Side-Chain Substitutions in a Minibinder for a Cupin Superfamily Protein

The target was a cupin superfamily protein, or possibly one domain of it: MTADEIIKKLELMPHPEGGYYRETFRDDEGARGSCTAIYYLLKAGEKSHWHRVDGIEIWHWYGGAPLELHISLDEKKVDTLTLGNDIFKGEQPQGVVPKDAWQAANSCGEWTLVGCTVSPAFQFEGFEMALPDWQPKG

The starting binder had the sequence: LEELYKILEKIYMSLRKEVFDSIREYYKNKDRSIDSPLYKRIMEKMEIMREIRKILKEISRELRQ

Structure prediction before any mutation:
Amino acid sequence: MTADEIIKKLELMPHPEGGYYRETFRDDEGARGSCTAIYYLLKAGEKSHWHRVDGIEIWHWYGGAPLELHISLDEKKVDTLTLGNDIFKGEQPQGVVPKDAWQAANSCGEWTLVGCTVSPAFQFEGFEMALPDWQPKG
Amino acid sequence: LEELYKILEKIYMSLRKEVFDSIREYYKNKDRSIDSPLYKRIMEKMEIMREIRKILKEISRELRQ
Repeated sequence: MTADEIIKKLELMPHPEGGYYRETFRDDEGARGSCTAIYYLLKAGEKSHWHRVDGIEIWHWYGGAPLELHISLDEKKVDTLTLGNDIFKGEQPQGVVPKDAWQAANSCGEWTLVGCTVSPAFQFEGFEMALPDWQPKG
Repeated sequence: LEELYKILEKIYMSLRKEVFDSIREYYKNKDRSIDSPLYKRIMEKMEIMREIRKILKEISRELRQ
């Protein structure tokens, strides 16, 4: 199973800031919905560039290679979680990114498929992508 | 050179918003096709975004020298 087969089957679109995605759920009740969910795929060499959102984001590993999820709360220290299903070797299937924390990610192999949920619902106004070459200075 | 960086950054962010809006429109159609004019326009804009990011990276490197 290749990344391109998954992208076609799940109807993923290139994400403007890296990888491939499709929004699969959006609660649109009230002024801001309670949750959104996407499928998200990273190929070898692709990155989810440093960004932050004004909600809690949970990454759910679904398949492929492990994924490194990098989190920085203070723009200095980076904590890295390895997302995957080998729970006996230090991988975890879920990673939680607190509200307003900087986050980035990369696949450890040919591809990784995850789900990402954001609560409250993702909106462009609450999304900040770091400039190119920016990274935490720790 | 810093003023050029700020101009390109603003263009990049505007283009990014436009692309996100177009992607949402694309998924509202039941008969979604990668051959559609909308899909092709999204891909073209993403390529422009990639080129702008390359330029921003180079300017940033020059400003650090």

All structures and binding changes described here were predicted by computation rather than measured.

Trial 1 introduced Glu9→His/Glu62→Ile, one substitution in each binder helix. The starting design could not be placed reliably on the target, so neither glutamate had known contacts. The prediction flagged a possible affinity gain, and the variant became the parent, the design on which further trials were built. His9 grazed the target's Leu131, while Ile62 found no lasting partner. Such sparse contacts did not explain the gain.

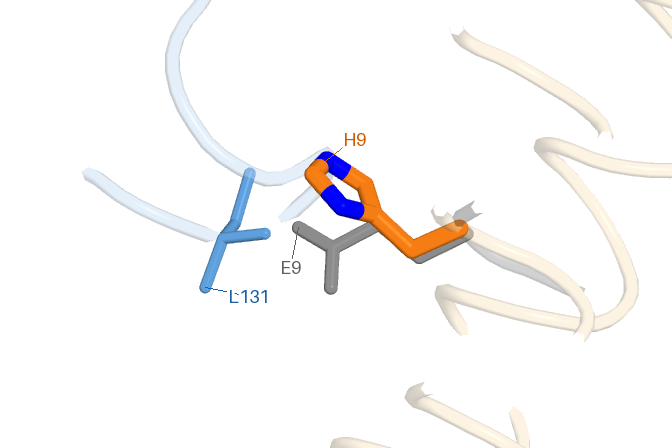
Glu9→His beside target Leu131, with the old side chain in gray, the new one in orange and the target in blue. Throughout, dashed lines are the polar contacts of just the one model drawn; the text goes by what most predictions agree on, which may be fewer bonds.

Trial 2 tested Tyr27→Arg/Met43→Val. Tyr27 had hydrogen-bonded to the target's backbone at Glu11 and Met13 and rested against its Met13 and Arg22, while Met43 had touched target Met13 and Pro14. For predicted binding, the pair was highly detrimental. No dependable binding mode remained, and either substitution could have disrupted the packing around target Met13.

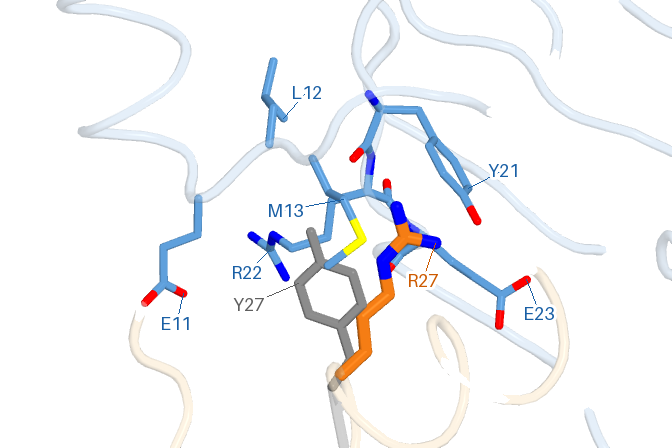
Tyr27→Arg laid onto the parent's pose, near target Glu11, Met13 and Arg22.

In trial 3, His9→Ile replaced the binder's light contact with target Leu131. The predictions indicated that this substitution would probably compromise binding. The binder's placement became uncertain, suggesting that histidine supplied something, perhaps its flat ring, that neither isoleucine nor the original glutamate could.

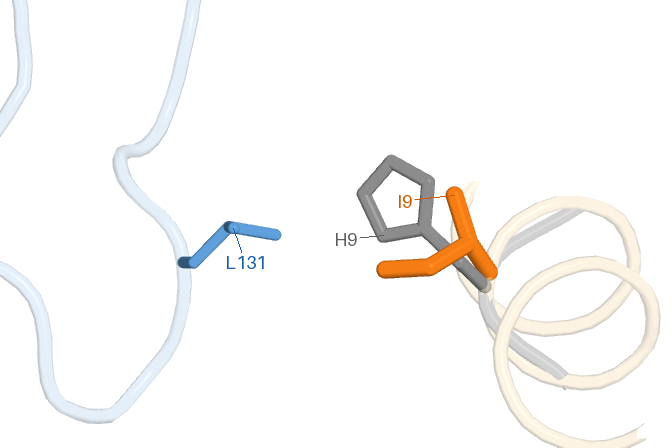
His9→Ile laid onto the parent's pose, beside target Leu131.

Trial 4 made Tyr27→His, exchanging the phenol that had hydrogen-bonded to the target's backbone for an imidazole. In computed binding, the advantage went to the parent. The variant had no well-defined position on the target. Histidine is aromatic and polar, but it was probably too short to reach the same backbone groups.

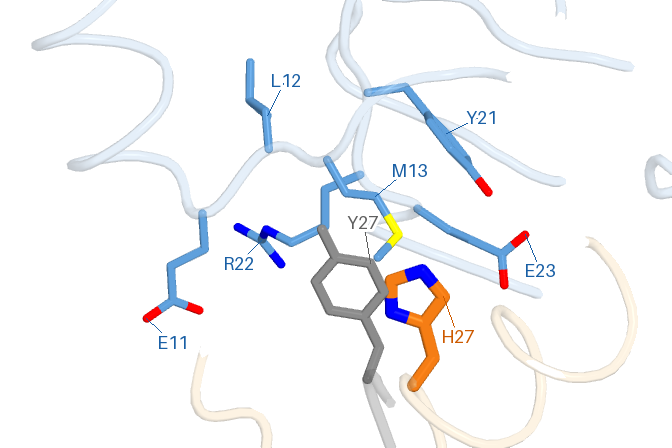
Tyr27→His near target Glu11, Met13 and Arg22.

Trial 5, Tyr27→Leu, put an aliphatic side chain where the ring had met target Met13 and Arg22. According to the structural model, it greatly decreased binding. Again the complex could not be modelled with confidence. Taken together, the replacements suggested that position 27 needed both a broad ring for packing and a hydroxyl at its tip.

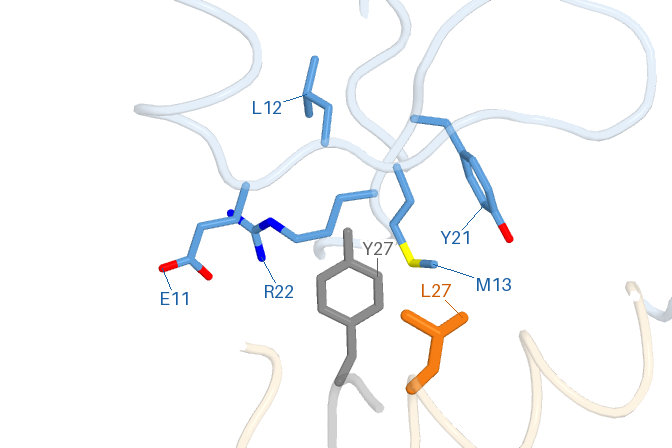
Tyr27→Leu near target Glu11, Met13 and Arg22.

In trial 6, Phe20→Ala removed a ring in the first helix that had lain against target His15, Pro16, Tyr21 and Phe124. The predicted effect on binding was strongly unfavorable. The binder lost its defined orientation, presumably because a methyl group could not fill the space among those rings.

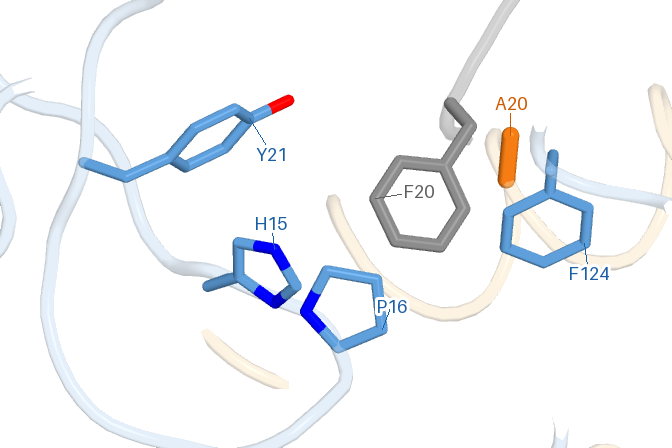
Phe20→Ala among target His15, Pro16, Tyr21 and Phe124.

Trial 7 tested Arg16→Met, one helical turn away, where arginine had touched target Glu17 and Phe127. The model signalled a possible large gain in affinity, and the variant became the parent. Met16 kept those neighbors and added target Pro16, Phe124 and Met129. A flexible, uncharged chain probably suited this largely nonpolar patch better than a guanidinium group, which is costly to bury. Elsewhere, binder His9, Arg53 and Leu56 settled against target Leu131, His49 and Pro132, respectively.

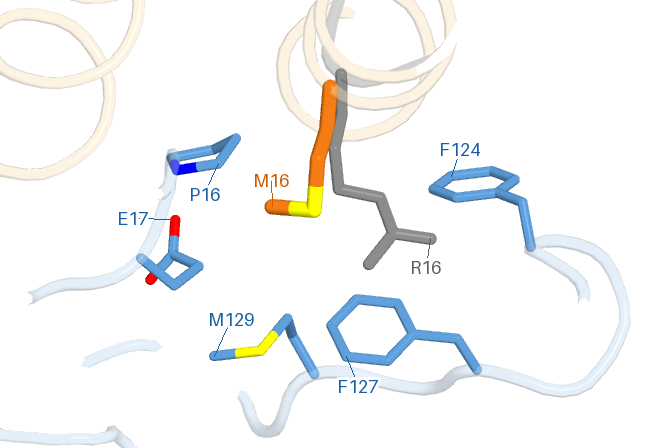
Arg16→Met with target Pro16, Glu17, Phe124, Phe127 and Met129.

Trial 8, Arg24→Val, removed a positive charge lying close to the target's Arg26. The substitution was predicted to be detrimental to binding. Val24 made no persistent target contact, although binder Ser60 gained a hydrogen bond to target Asp133. Relieving charge repulsion might have been expected to help, so the contacts left the loss unexplained. Valine's poor helix propensity was one possible cause.

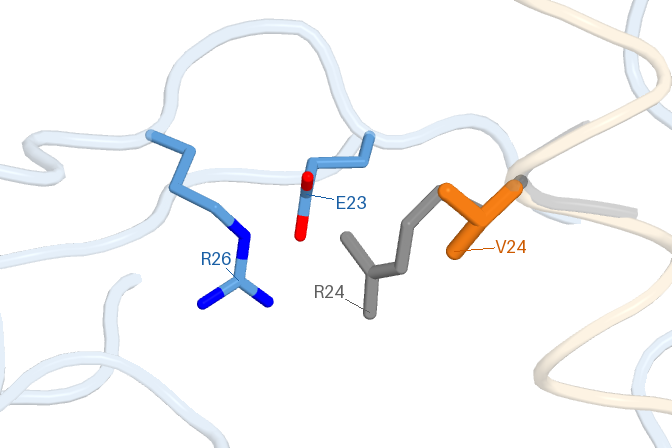
Arg24→Val near target Glu23 and Arg26.

Trial 9 combined Lys57→Val/Ser60→Ala in the second helix. Lys57 had lain against target Pro132 and Asp133, and Ser60 had brushed Asp133. By prediction, the pair would leave binding essentially untouched, and the parent was kept. Val57 retained only Pro132, Ala60 still brushed Asp133, and binder Arg53 gained a hydrogen bond to the Pro132 backbone. This target loop apparently tolerated either arrangement.

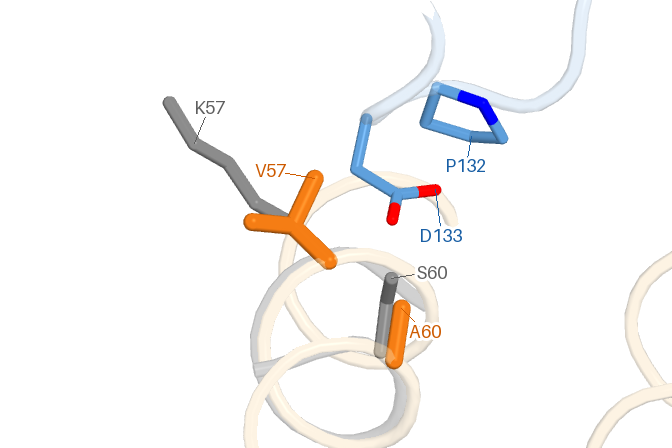
Lys57→Val/Ser60→Ala beside target Pro132 and Asp133.

Trial 10 introduced Ile23→Thr/Arg53→Trp. Ile23 had touched target Met13 and Tyr21. Arg53 had formed a salt bridge with target Glu17, hydrogen-bonded to His49, and leaned on His49 and Pro132. The variant held the advantage in predicted binding and became the parent. Thr23 kept only Met13, whereas Trp53 lay against His49, Met129 and Pro132, and binder Tyr12 also reached target Met129. The broad indole may have more than repaid the lost polar bonds, but neither substitution was tested alone.

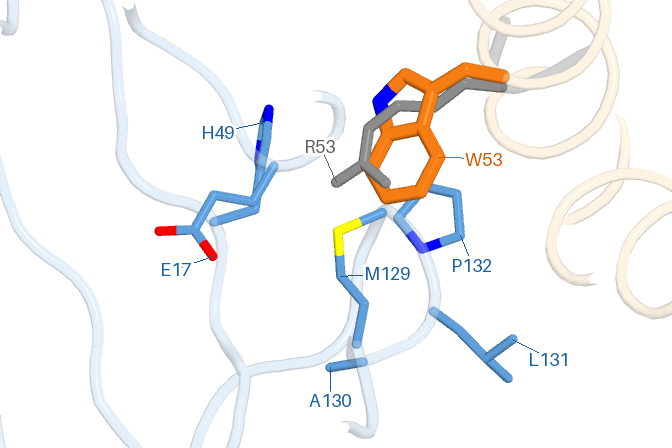
Arg53→Trp with target Glu17, His49, Met129 and Pro132.

In trial 11, Met49→Lys altered a second-helix residue that had rested on target Pro16. In the modelled complex, binding decreased sharply. Lys49 still touched Pro16 and even hydrogen-bonded to its backbone. That bond probably could not offset the cost of stripping water from a charged amine in a nonpolar site.

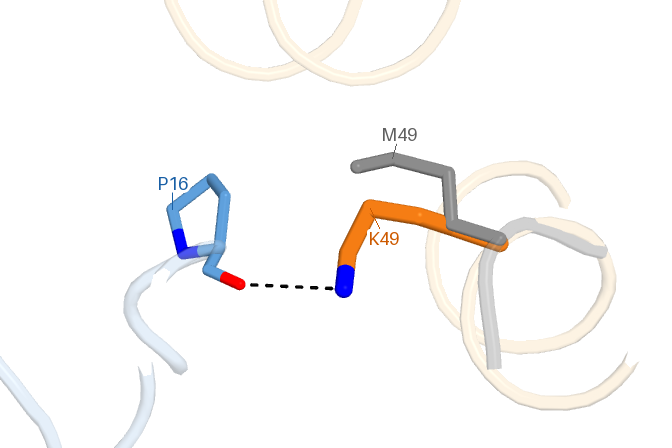
Met49→Lys beside target Pro16.

Trial 12 tested Lys10→Arg/Leu38→Ile, at binder positions with no consistent target contact. The computed effect on binding was neutral, and the parent stood. Neither new residue engaged the target, as was reasonable for conservative substitutions outside the interface.

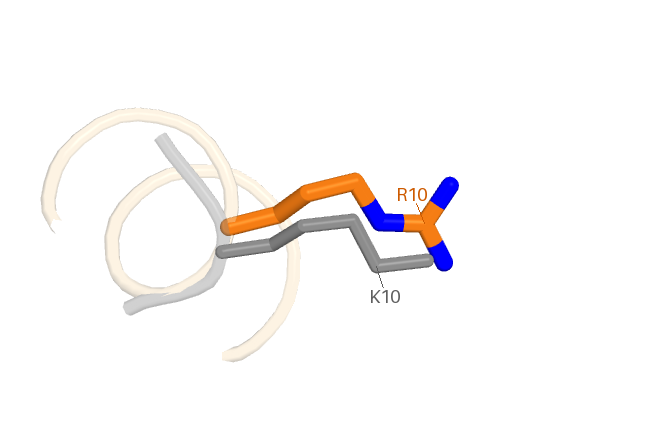
Lys10→Arg, with no target residue close enough to be drawn.

Trial 13 made Ser60→Ala alone, in a parent whose serine now hydrogen-bonded to target Asp133. The prediction pointed to little or no change in affinity, and serine was retained. Ala60 simply rested against Asp133. The hydrogen bond was probably worth little because water could take its place.

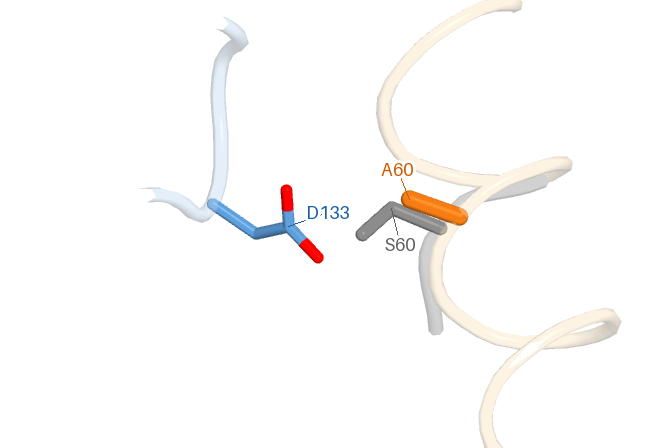
Ser60→Ala beside target Asp133.

In trial 14, Met13→Val shortened a first-helix side chain that had pressed against target Phe124 and Phe127. For binding, the substitution was predicted to be beneficial, and it was carried forward. Val13 only skimmed Phe124, but binder Phe20 now reached target Phe127, while binder Met16 lost target Met129. The smaller residue may have let the helix seat better against the target's phenylalanines.

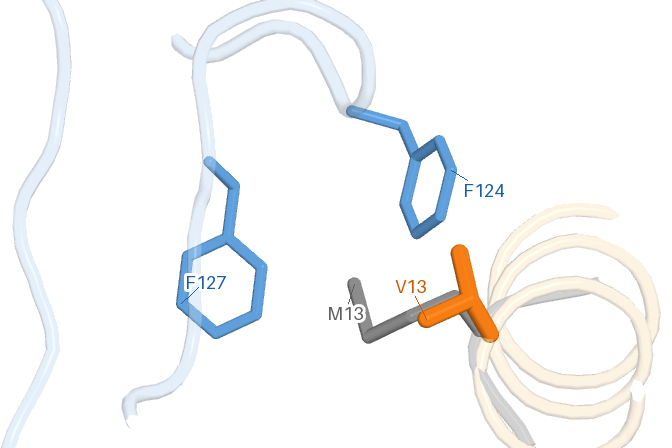
Binder Met13→Val near target Phe124 and Phe127.

Trial 15 combined Tyr5→Trp/Lys17→Met, whose original residues had touched target Leu131 and Phe124, respectively. In the model, these substitutions would probably compromise binding. Both new residues kept the same partners, but binder His9 lost its contact with Leu131. The larger Trp5 may have crowded it out, although Met17 could also have contributed to the loss.

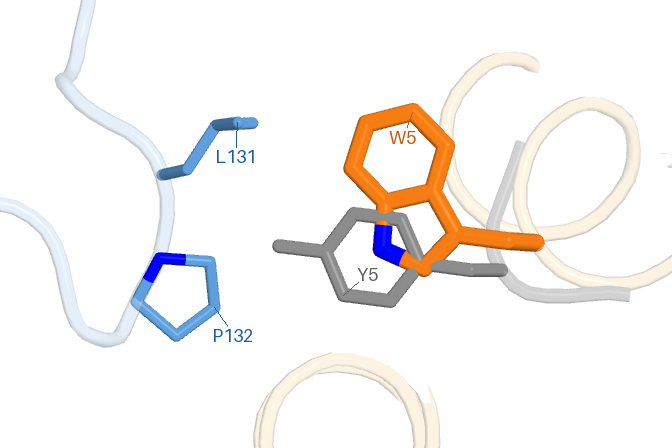
Tyr5→Trp near target Leu131 and Pro132.

Trial 16 tested Arg24→Lys/Arg64→Lys. Arg24 had lain against target Arg26 despite their like charges, and Arg64 had grazed target Asp133. Variant and parent roughly tied in predicted binding, so the parent remained. Lys24 stayed near Arg26 without packing against it, and Lys64 still grazed Asp133. Given the earlier result with valine, position 24 seemed to prefer a long, basic, helix-favoring residue.

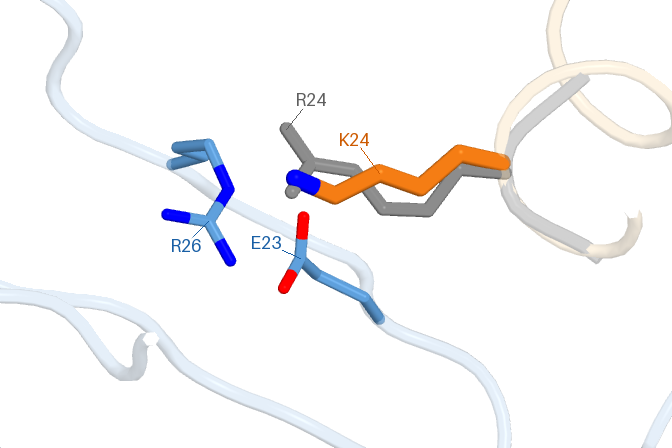
Arg24→Lys near target Glu23 and Arg26.

Trial 17, Lys57→Phe, replaced a side chain resting on target Pro132. According to the model, binding was essentially unaffected, and lysine was kept. Phe57 touched both Pro132 and Asp133, but extra contact with the charged edge of this loop apparently added little.

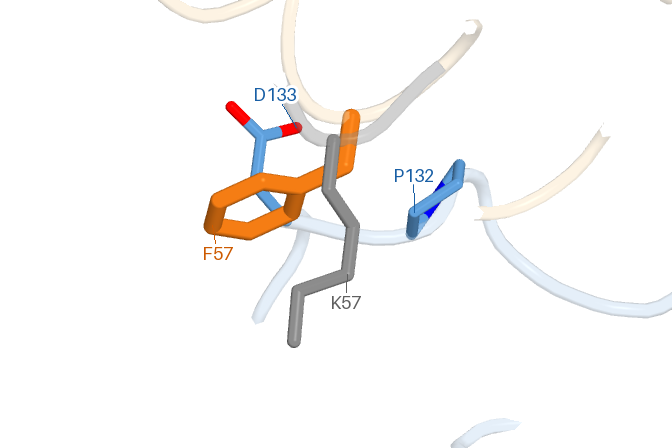
Lys57→Phe beside target Pro132 and Asp133.

The best design was the one from trial 14, carrying Glu9→His/Met13→Val/Arg16→Met/Ile23→Thr/Arg53→Trp/Glu62→Ile. Its interface was modelled with confidence, and it was predicted to bind far better than the starting design.

Its sequence was: LEELYKILHKIYVSLMKEVFDSTREYYKNKDRSIDSPLYKRIMEKMEIMREIWKILKEISRILRQ

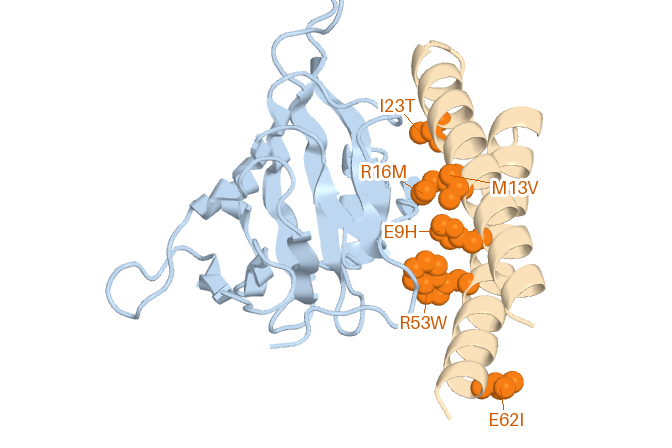
The final complex, with the target in pale blue, the binder in pale orange and side chains that differ from the start as orange spheres.

Overall, the predictions favored a mostly nonpolar binding face across both helices. At its center, the target's Pro16, Tyr21, Phe124 and Phe127 called for an aromatic ring at binder position 20, methionine at 16 and 49, and a small residue such as valine at 13. On one flank, binder Tyr27 supplied a backbone hydrogen bond and joined Met43 and other neighbors around target Met13. On the other, binder His9 was preferred beside target Leu131, and Trp53, adopted together with Thr23, covered target His49, Met129 and Pro132. Binder positions 10, 38, 57, 60 and 64 tolerated the substitutions tried.

The predictions argued against charged residues at binder positions 16 and 49, replacing Tyr27, trimming Phe20, and putting isoleucine at 9 or valine at 24. They favored side chains that fitted the available space over extra bulk or polar bonds added for their own sake.